Student: The target is the integrase SAM-like N-terminal domain-containing protein from an unclassified Mycobacterium.

Target sequence: MASIHAQKNRTGNTYRLLWRQDGRQRSLTFANLPATERFKIPLEEHGPDEALRIIELGEIGCHVPTVTEWLYTHIENLAGVKPATLARYRTYVARDIDPAFGSLPVSAVTENTIAKWVKRLGGSGKTIANKHGFLSGALFSP

Starting minibinder: PSEQELDRIVFRIYVLVAVINQLLQELKESDSPAEKAKLTRDIRRFSKKLESAIDEAIEVIKNQ

Predicted complex (target, then binder):
Amino acid sequence: MASIHAQKNRTGNTYRLLWRQDGRQRSLTFANLPATERFKIPLEEHGPDEALRIIELGEIGCHVPTVTEWLYTHIENLAGVKPATLARYRTYVARDIDPAFGSLPVSAVTENTIAKWVKRLGGSGKTIANKHGFLSGALFSP
Amino acid sequence: PSEQELDRIVFRIYVLVAVINQLLQELKESDSPAEKAKLTRDIRRFSKKLESAIDEAIEVIKNQ
């Protein structure tokens, strides 16, 4: 549980977000209440270490394309692939990948992300293998 | 849209400023050379992230 305390000083109000972590009292002080309340949410849901990691990944993600952006660029750059196959890959992106994790920065995708996604895929084993092969090739090939 | 992107960057800036201020307080209060060295490295790391976030905000504003 975290709490917000307003503090008045000579230049205006500041807002201290307080919580306990590992038996210690911890805090962050913000310049405005909306930012304080906004950070309190992930802090309480995920804990302080993960909340800060989300902020750090957001910076990295801003400089790295999303999974969906990366995959469409990858498809555009494929050589020697039939038009019907390219269309199928675009369908994989739109239907199976983008809704699941397409908005993640491509640098945030792990093998666990892919494994969970593969387990949730429907269809034949061949179709699942084709989708997995496309995604693995696009993310891990130089 | 660019307004949502700018909002996310501004939020990151606010959090980064809060983190750096807290680390500076801890550095001021610390008596341990090892702890001070770690705090200094962390402050520098977050300061670089803050600079990057500001650059991103500037680019978004320029492209509006």

Tutor: The structures are computed rather than measured, so every effect on binding is a prediction too.

Student: The opening round is D55N, on binder helix 2, where D55 has no steady target contact. Does the variant retain, exceed or fall short of the starting design's binding?

Tutor: It is predicted to retain it, so the start remains the incumbent. N55 also makes no lasting contact, which probably explains why the charge is dispensable. Binder R12 loses its touch on target G58 at no evident cost.

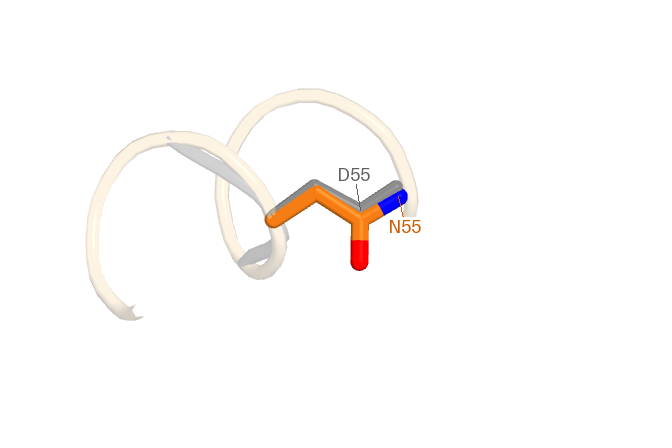
Close-up of D55N, with the old side chain gray and the new one orange; target residues, blue in these views, are too distant to appear. The close-ups each come from a single predicted structure, whose polar contacts are dashed; only those that persist from model to model count as bonds in the text.

Student: On helix 2, K49 lies against target E56 and E59, while S52 grazes E59. Does K49V+S52A lose or gain affinity?

Tutor: It gains a great deal of predicted affinity and becomes the incumbent. V49 keeps only target E56, and A52 has no steady partner. The pose shifts, with binder V15 reaching target F30 and binder R12 leaving target I55. Better seating may outweigh losing a lysine near acidic residues, but neither edit can be credited alone.

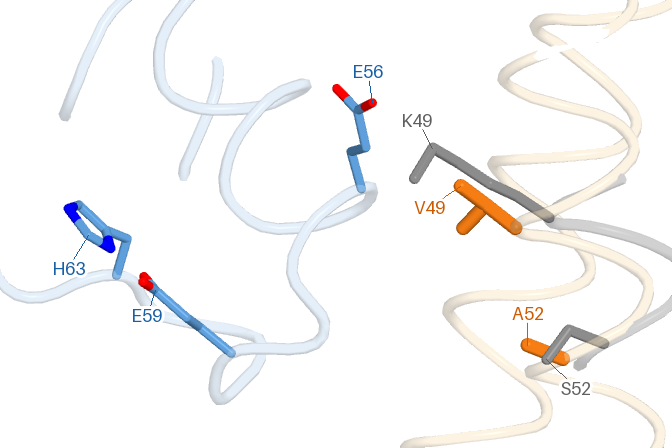
Close-up of K49V+S52A with target E56, E59 and H63.

Student: Q22, on helix 1, brushes target S27 and L28, and F46, on helix 2, rests on target E56. What does Q22E+F46W do to binding?

Tutor: Predicted binding becomes much weaker. E22 hydrogen-bonds to target S27, W46 adds target L52, and binder D7 reaches target V64 and P105. However, binder F11, Y14 and A18 lose target I55, N32 and F30, respectively. The new contacts may come at the expense of how helix 1 sits.

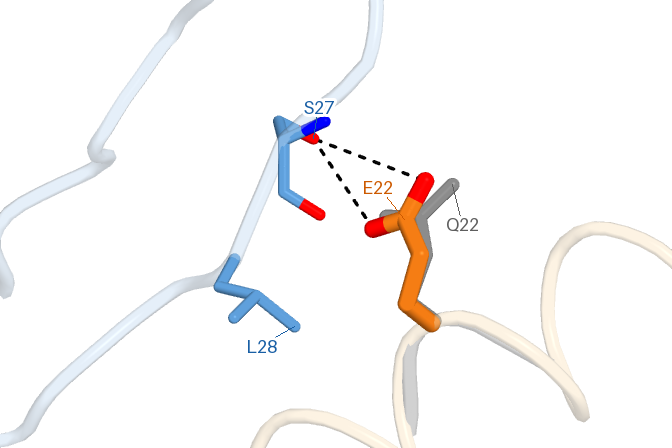
Close-up of Q22E with target S27 and L28.

Student: On helix 1, F11 nestles among target A35, R38, F39 and I55, and V19 meets target L28. Would F11L+V19F hurt how the binder sticks?

Tutor: Yes, it's predicted to hurt badly, and no reliable bound arrangement emerges. Leucine may underfill the ring's site, or phenylalanine may crowd target L28.

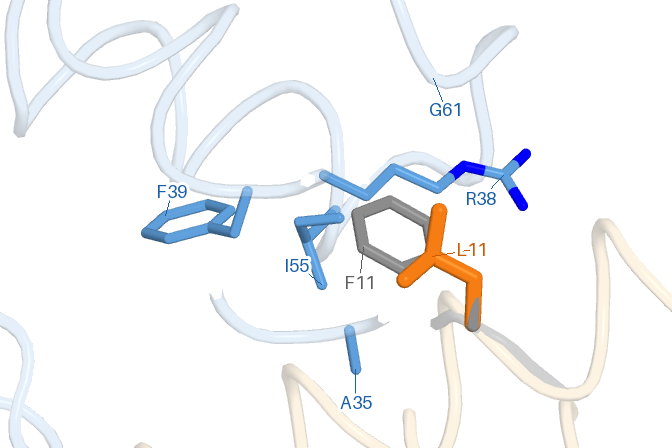
Close-up of F11L with target A35, R38, F39 and I55.

Student: L16, on helix 1, touches target I55, as F11 does. True or false: F11L+L16Y makes a weaker binder.

Tutor: True, it is modelled as far weaker, again without a dependable pose. F11L is common to both pairs, which casts suspicion on losing the ring, though a bulky tyrosine at 16 could be harmful too.

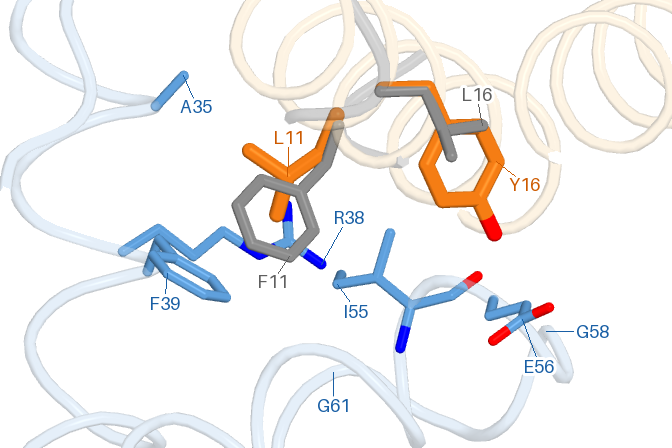
Close-up of F11L+L16Y with target A35, R38, F39, I55 and E56.

Student: A18, on helix 1, sits against target L28 and F30, and R45, on helix 2, forms a salt bridge with target E56. Where does A18G+R45Q stand relative to the incumbent?

Tutor: Far behind in the predictions, with its placement uncertain. Glycine removes a methyl group from a hydrophobic patch and tends to loosen helices, while glutamine cannot form the salt bridge. Either could be responsible.

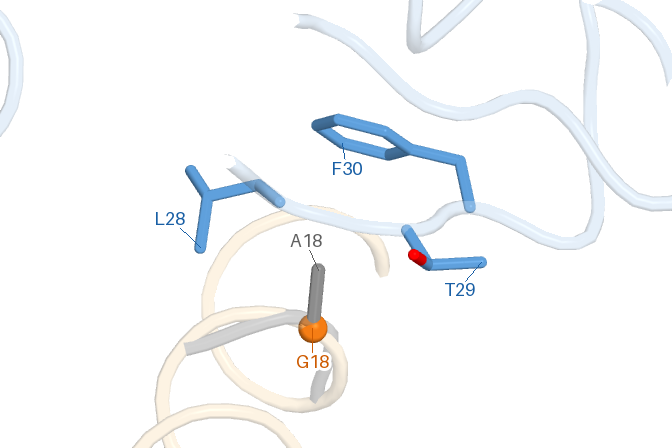
Close-up of A18G with target L28, T29 and F30.

Student: Take Q22S, where the glutamine skims target S27 and L28. Does it retain, exceed or fall short of the incumbent's binding?

Tutor: It is computed to fall short. S22 skims the same residues, and binder R45 even packs more against target E56, so the contacts don't explain the loss. Serine's lower preference for helices might contribute.

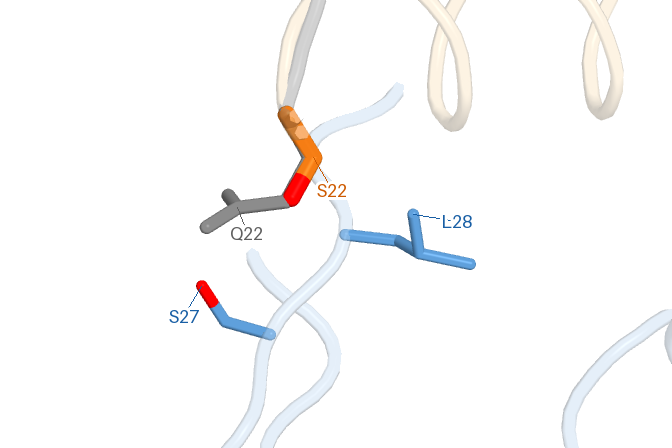
Close-up of Q22S with target S27 and L28.

Student: Does V19G, changing the valine that leans on target L28, lose or gain affinity?

Tutor: It loses much of its predicted affinity, and the binder finds no convincing position. This single edit shows that the valine matters, probably by covering target L28 and keeping the helix firmer than glycine can.

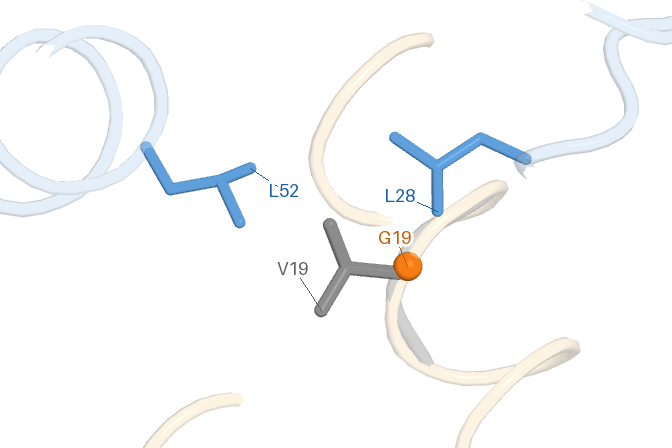
Close-up of V19G with target L28 and L52.

Student: On helix 1, R8 only grazes target R38 and I60, while F11 contacts target A35, R38, F39 and I55. What consequence does R8Y+F11Y have?

Tutor: Predicted binding becomes stronger, and both edits enter the incumbent. Y11 keeps the phenylalanine's partners, and Y8 settles on target G58, where the absent side chain may leave room for a ring. Binder E26 gains a salt bridge to target R26, while binder D7 loses its bridge to target R38 and binder F46 eases off target E56. The two edits' shares are unresolved.

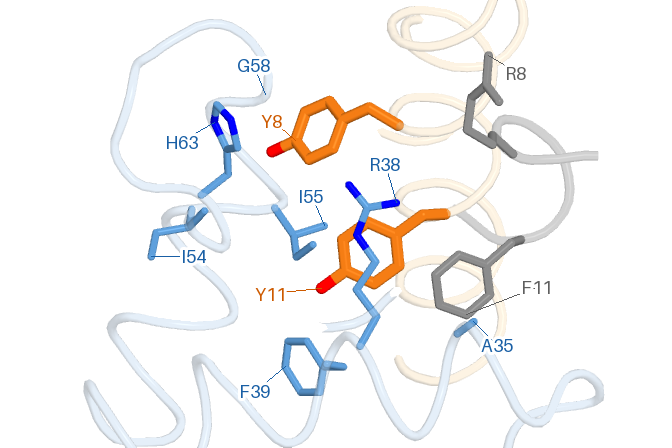
Close-up of R8Y+F11Y with target A35, R38, F39, I55 and G58.

Student: Y11 now occupies that site beside target F39, and F46 hardly reaches target E56. Would Y11K+F46L hurt?

Tutor: Yes, severely by prediction, leaving no trustworthy pose. Lysine is the likelier cause, since it would bring a charge into a largely hydrophobic site next to the positive target R38, but F46L may contribute.

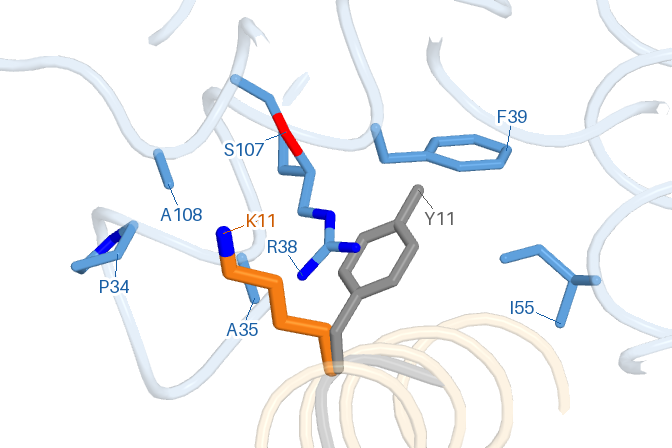
Close-up of Y11K with target A35, R38, F39 and I55.

Student: Y11 lies between target A35, R38, F39 and I55, and R45 pairs with target E56. True or false: Y11F+R45Y weakens binding.

Tutor: True, it is expected to be much weaker. F11 keeps the same partners, and Y45 packs and hydrogen-bonds with target E56. Binder D7 and F46 regain their earlier contacts, while binder E26 loses target R26. Since phenylalanine served at 11 before, I suspect that a neutral hydrogen bond poorly replaces the salt bridge at 45, though the lost hydroxyl at 11 could also count.

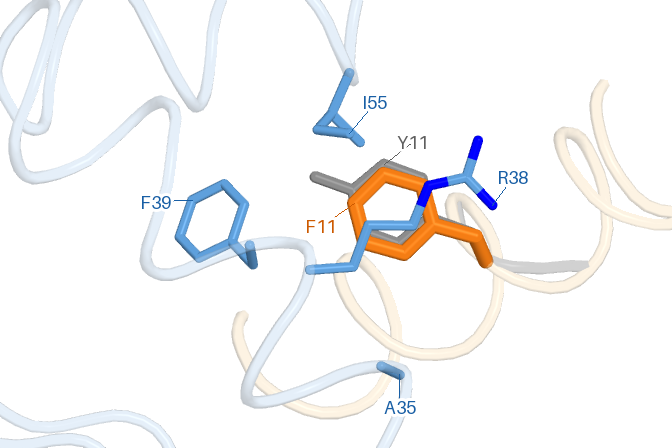
Close-up of Y11F with target A35, R38, F39 and I55.

Student: Y8 rests on target G58, and the binder's own E56, on helix 2, has no steady target contact. Where does Y8K+E56D stand?

Tutor: Far behind the incumbent as modelled, with no well-defined complex. Lysine gives up the flat ring against target G58, and aspartate may weaken helix 2. Charge at 8 is an incomplete explanation, because earlier designs hold a pose with arginine there.

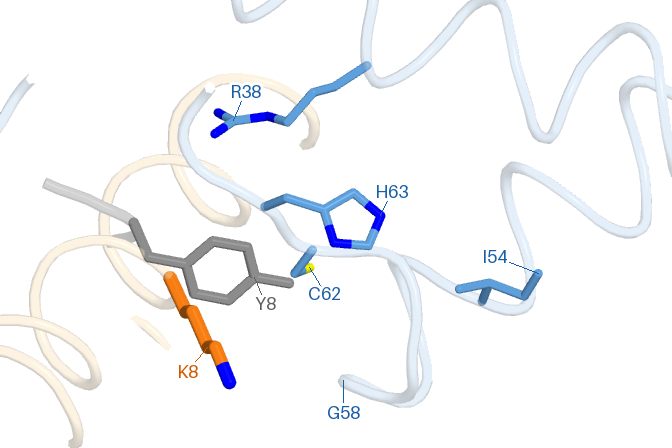
Close-up of Y8K with target R38, I54, G58 and H63.

Student: L16 lies against target I55. Does L16Q retain, exceed or fall short of the incumbent's binding?

Tutor: It falls far short in the prediction. Q16 still touches target I55, but binder R12 loses a hydrogen bond to that residue's backbone, and binder E26 loses its bridge to target R26. A polar amide is probably a poor substitute for leucine against an isoleucine.

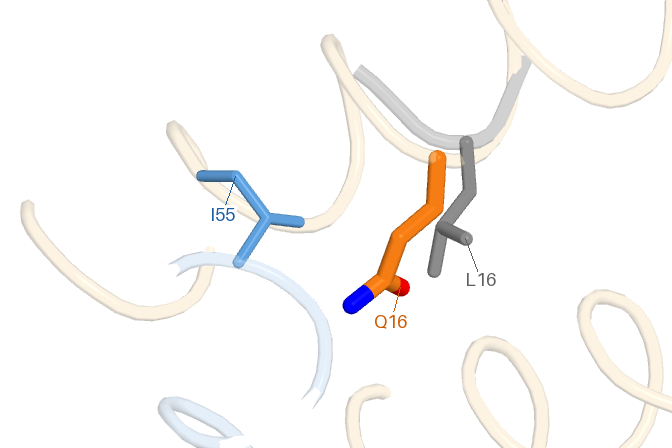
Close-up of L16Q with target I55.

Student: A34, on helix 2, has no regular partner on the target. Does A34K lose or gain affinity?

Tutor: Neither, as predicted, and the incumbent stays. K34 also remains clear of the target, so the added length and charge presumably go into solvent.

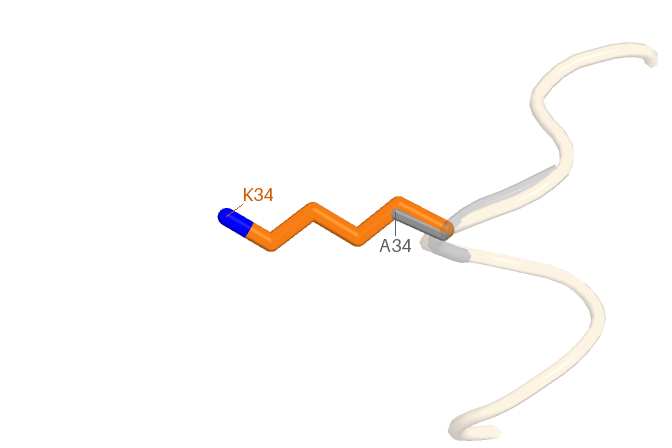
Close-up of A34K, with no target residue near enough to draw.

Student: V15, on helix 1, fits against target F30, F39 and I55. What does V15I do to binding?

Tutor: Computed binding becomes much weaker. I15 has the same partners, so the contacts alone don't account for it. My inference is a tight site where even one extra carbon is too much.

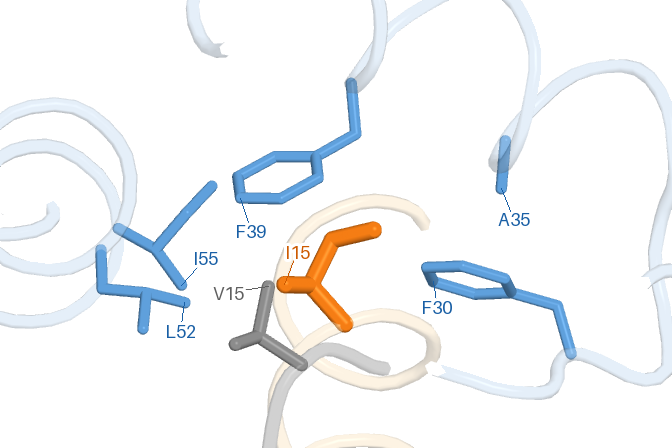
Close-up of V15I with target F30, F39 and I55.

Student: With Y8 on target G58 and R45 bridging to target E56, would Y8K+R45Q hurt?

Tutor: Yes, it's predicted to hurt greatly, and the binding mode becomes uncertain. Ring packing and a charge pair are removed together. Each edit also appears in another poor pair, but neither is isolated.

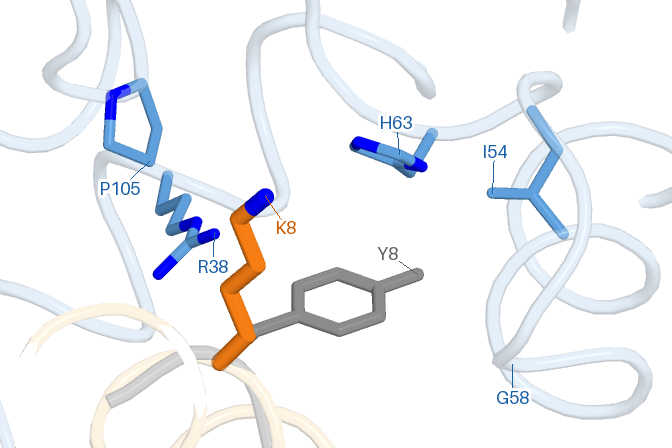
Close-up of Y8K with target R38, I54, G58 and H63.

Student: True or false: Y11G, at the ring touching target A35, R38, F39 and I55, makes a weaker binder.

Tutor: True, far weaker by prediction. G11 has no steady target contact, and binder F46 returning to target E56 does not compensate. This isolates position 11 and agrees with the leucine and lysine variants: the site appears to need an aromatic ring.

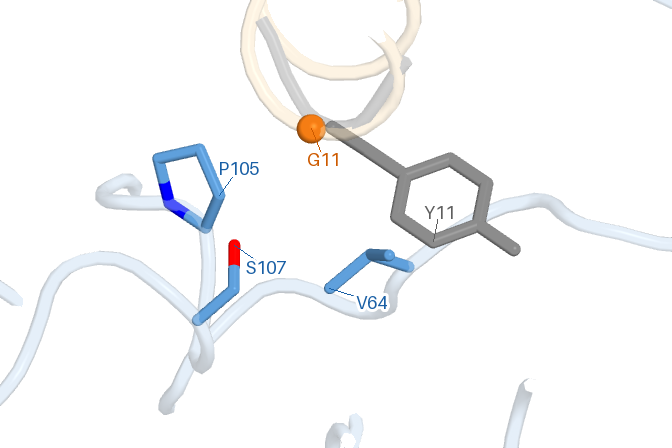
Close-up of Y11G with target V64, P105 and S107.

Student: Y14, on helix 1, lies against target N32 and A35. Where does Y14D stand?

Tutor: Ahead in predicted binding, so it becomes the incumbent. D14 hydrogen-bonds to target N32 and still touches target A35, while binder Y8 gains a hydrogen bond to the backbone of target E59. A short hydrogen-bond acceptor seems to suit the asparagine's amide better than a large ring does.

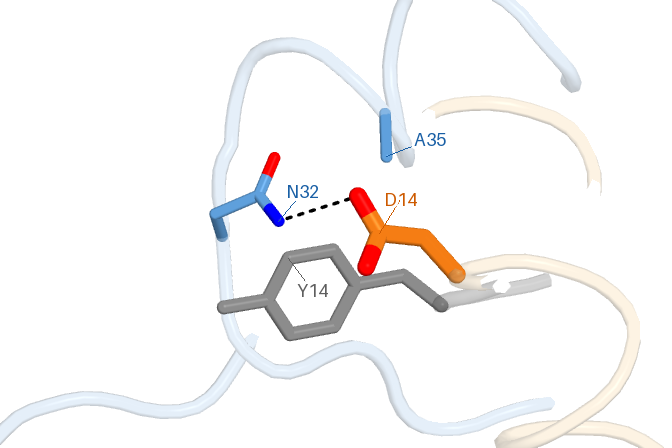
Close-up of Y14D with target N32 and A35.

Student: Y8 now covers target G58, E59 and I60 and makes that backbone bond, while V15 meets target F30, F39 and I55. Does Y8R+V15W retain, exceed or fall short of the incumbent's binding?

Tutor: It is predicted to fall far short, with no credible docked structure. Tryptophan probably overfills a site that disfavors even isoleucine, and replacing Y8 may add to the loss.

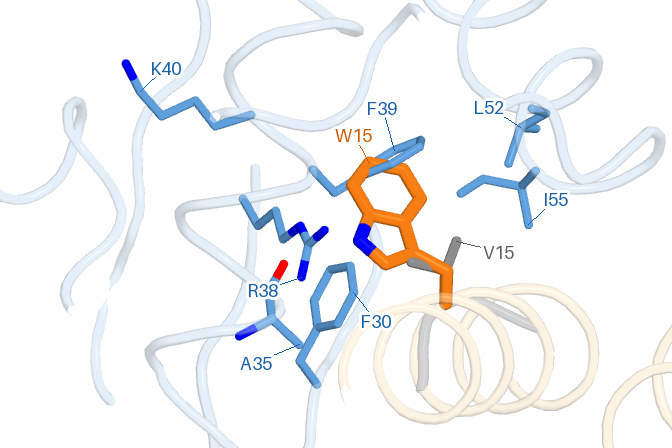
Close-up of V15W with target F30, F39, L52 and I55.

Student: Which design is best overall, and what does this target want?

Tutor: The best carries R8Y+F11Y+Y14D+K49V+S52A. Its predicted binding is far better than the start's, and its interface is modelled with confidence.

Final sequence: PSEQELDYIVYRIDVLVAVINQLLQELKESDSPAEKAKLTRDIRRFSKVLEAAIDEAIEVIKNQ

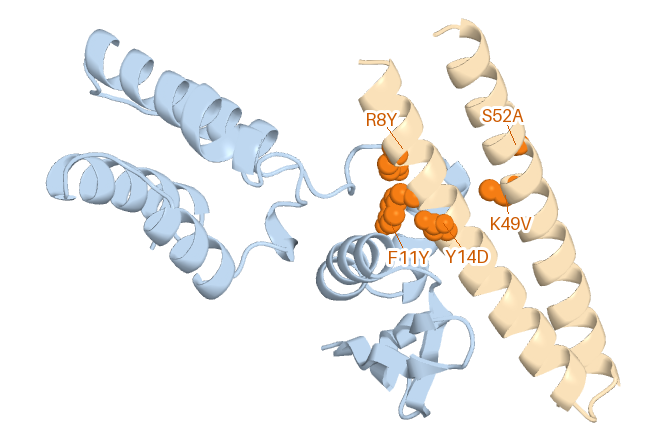
The final complex, with the target pale blue, the binder pale orange and side chains that differ from the start as orange spheres.

Tutor: The predictions favor a closely fitted hydrophobic face on binder helix 1. It needs an aromatic ring at 11 among target A35, R38, F39 and I55, valine at 15 against target F30, F39 and I55, and leucine at 16 on target I55. Alanine at 18 and valine at 19 cover target L28.

Around that core, they favor aspartate at 14 for target N32 and glutamine over serine at 22, with binder R12 bonding to the backbone of target I55. Tyrosine at 8 along the target's G58 to I60 loop, arginine at 45 paired with target E56, and V49 with A52 are also favored, though that evidence comes from paired edits.

Avoid losing the ring at 11, enlarging 15, making 16 polar or putting glycine in the contact face. Binder positions 34 and 55, away from the target, tolerate the edits tried but offer no predicted gain.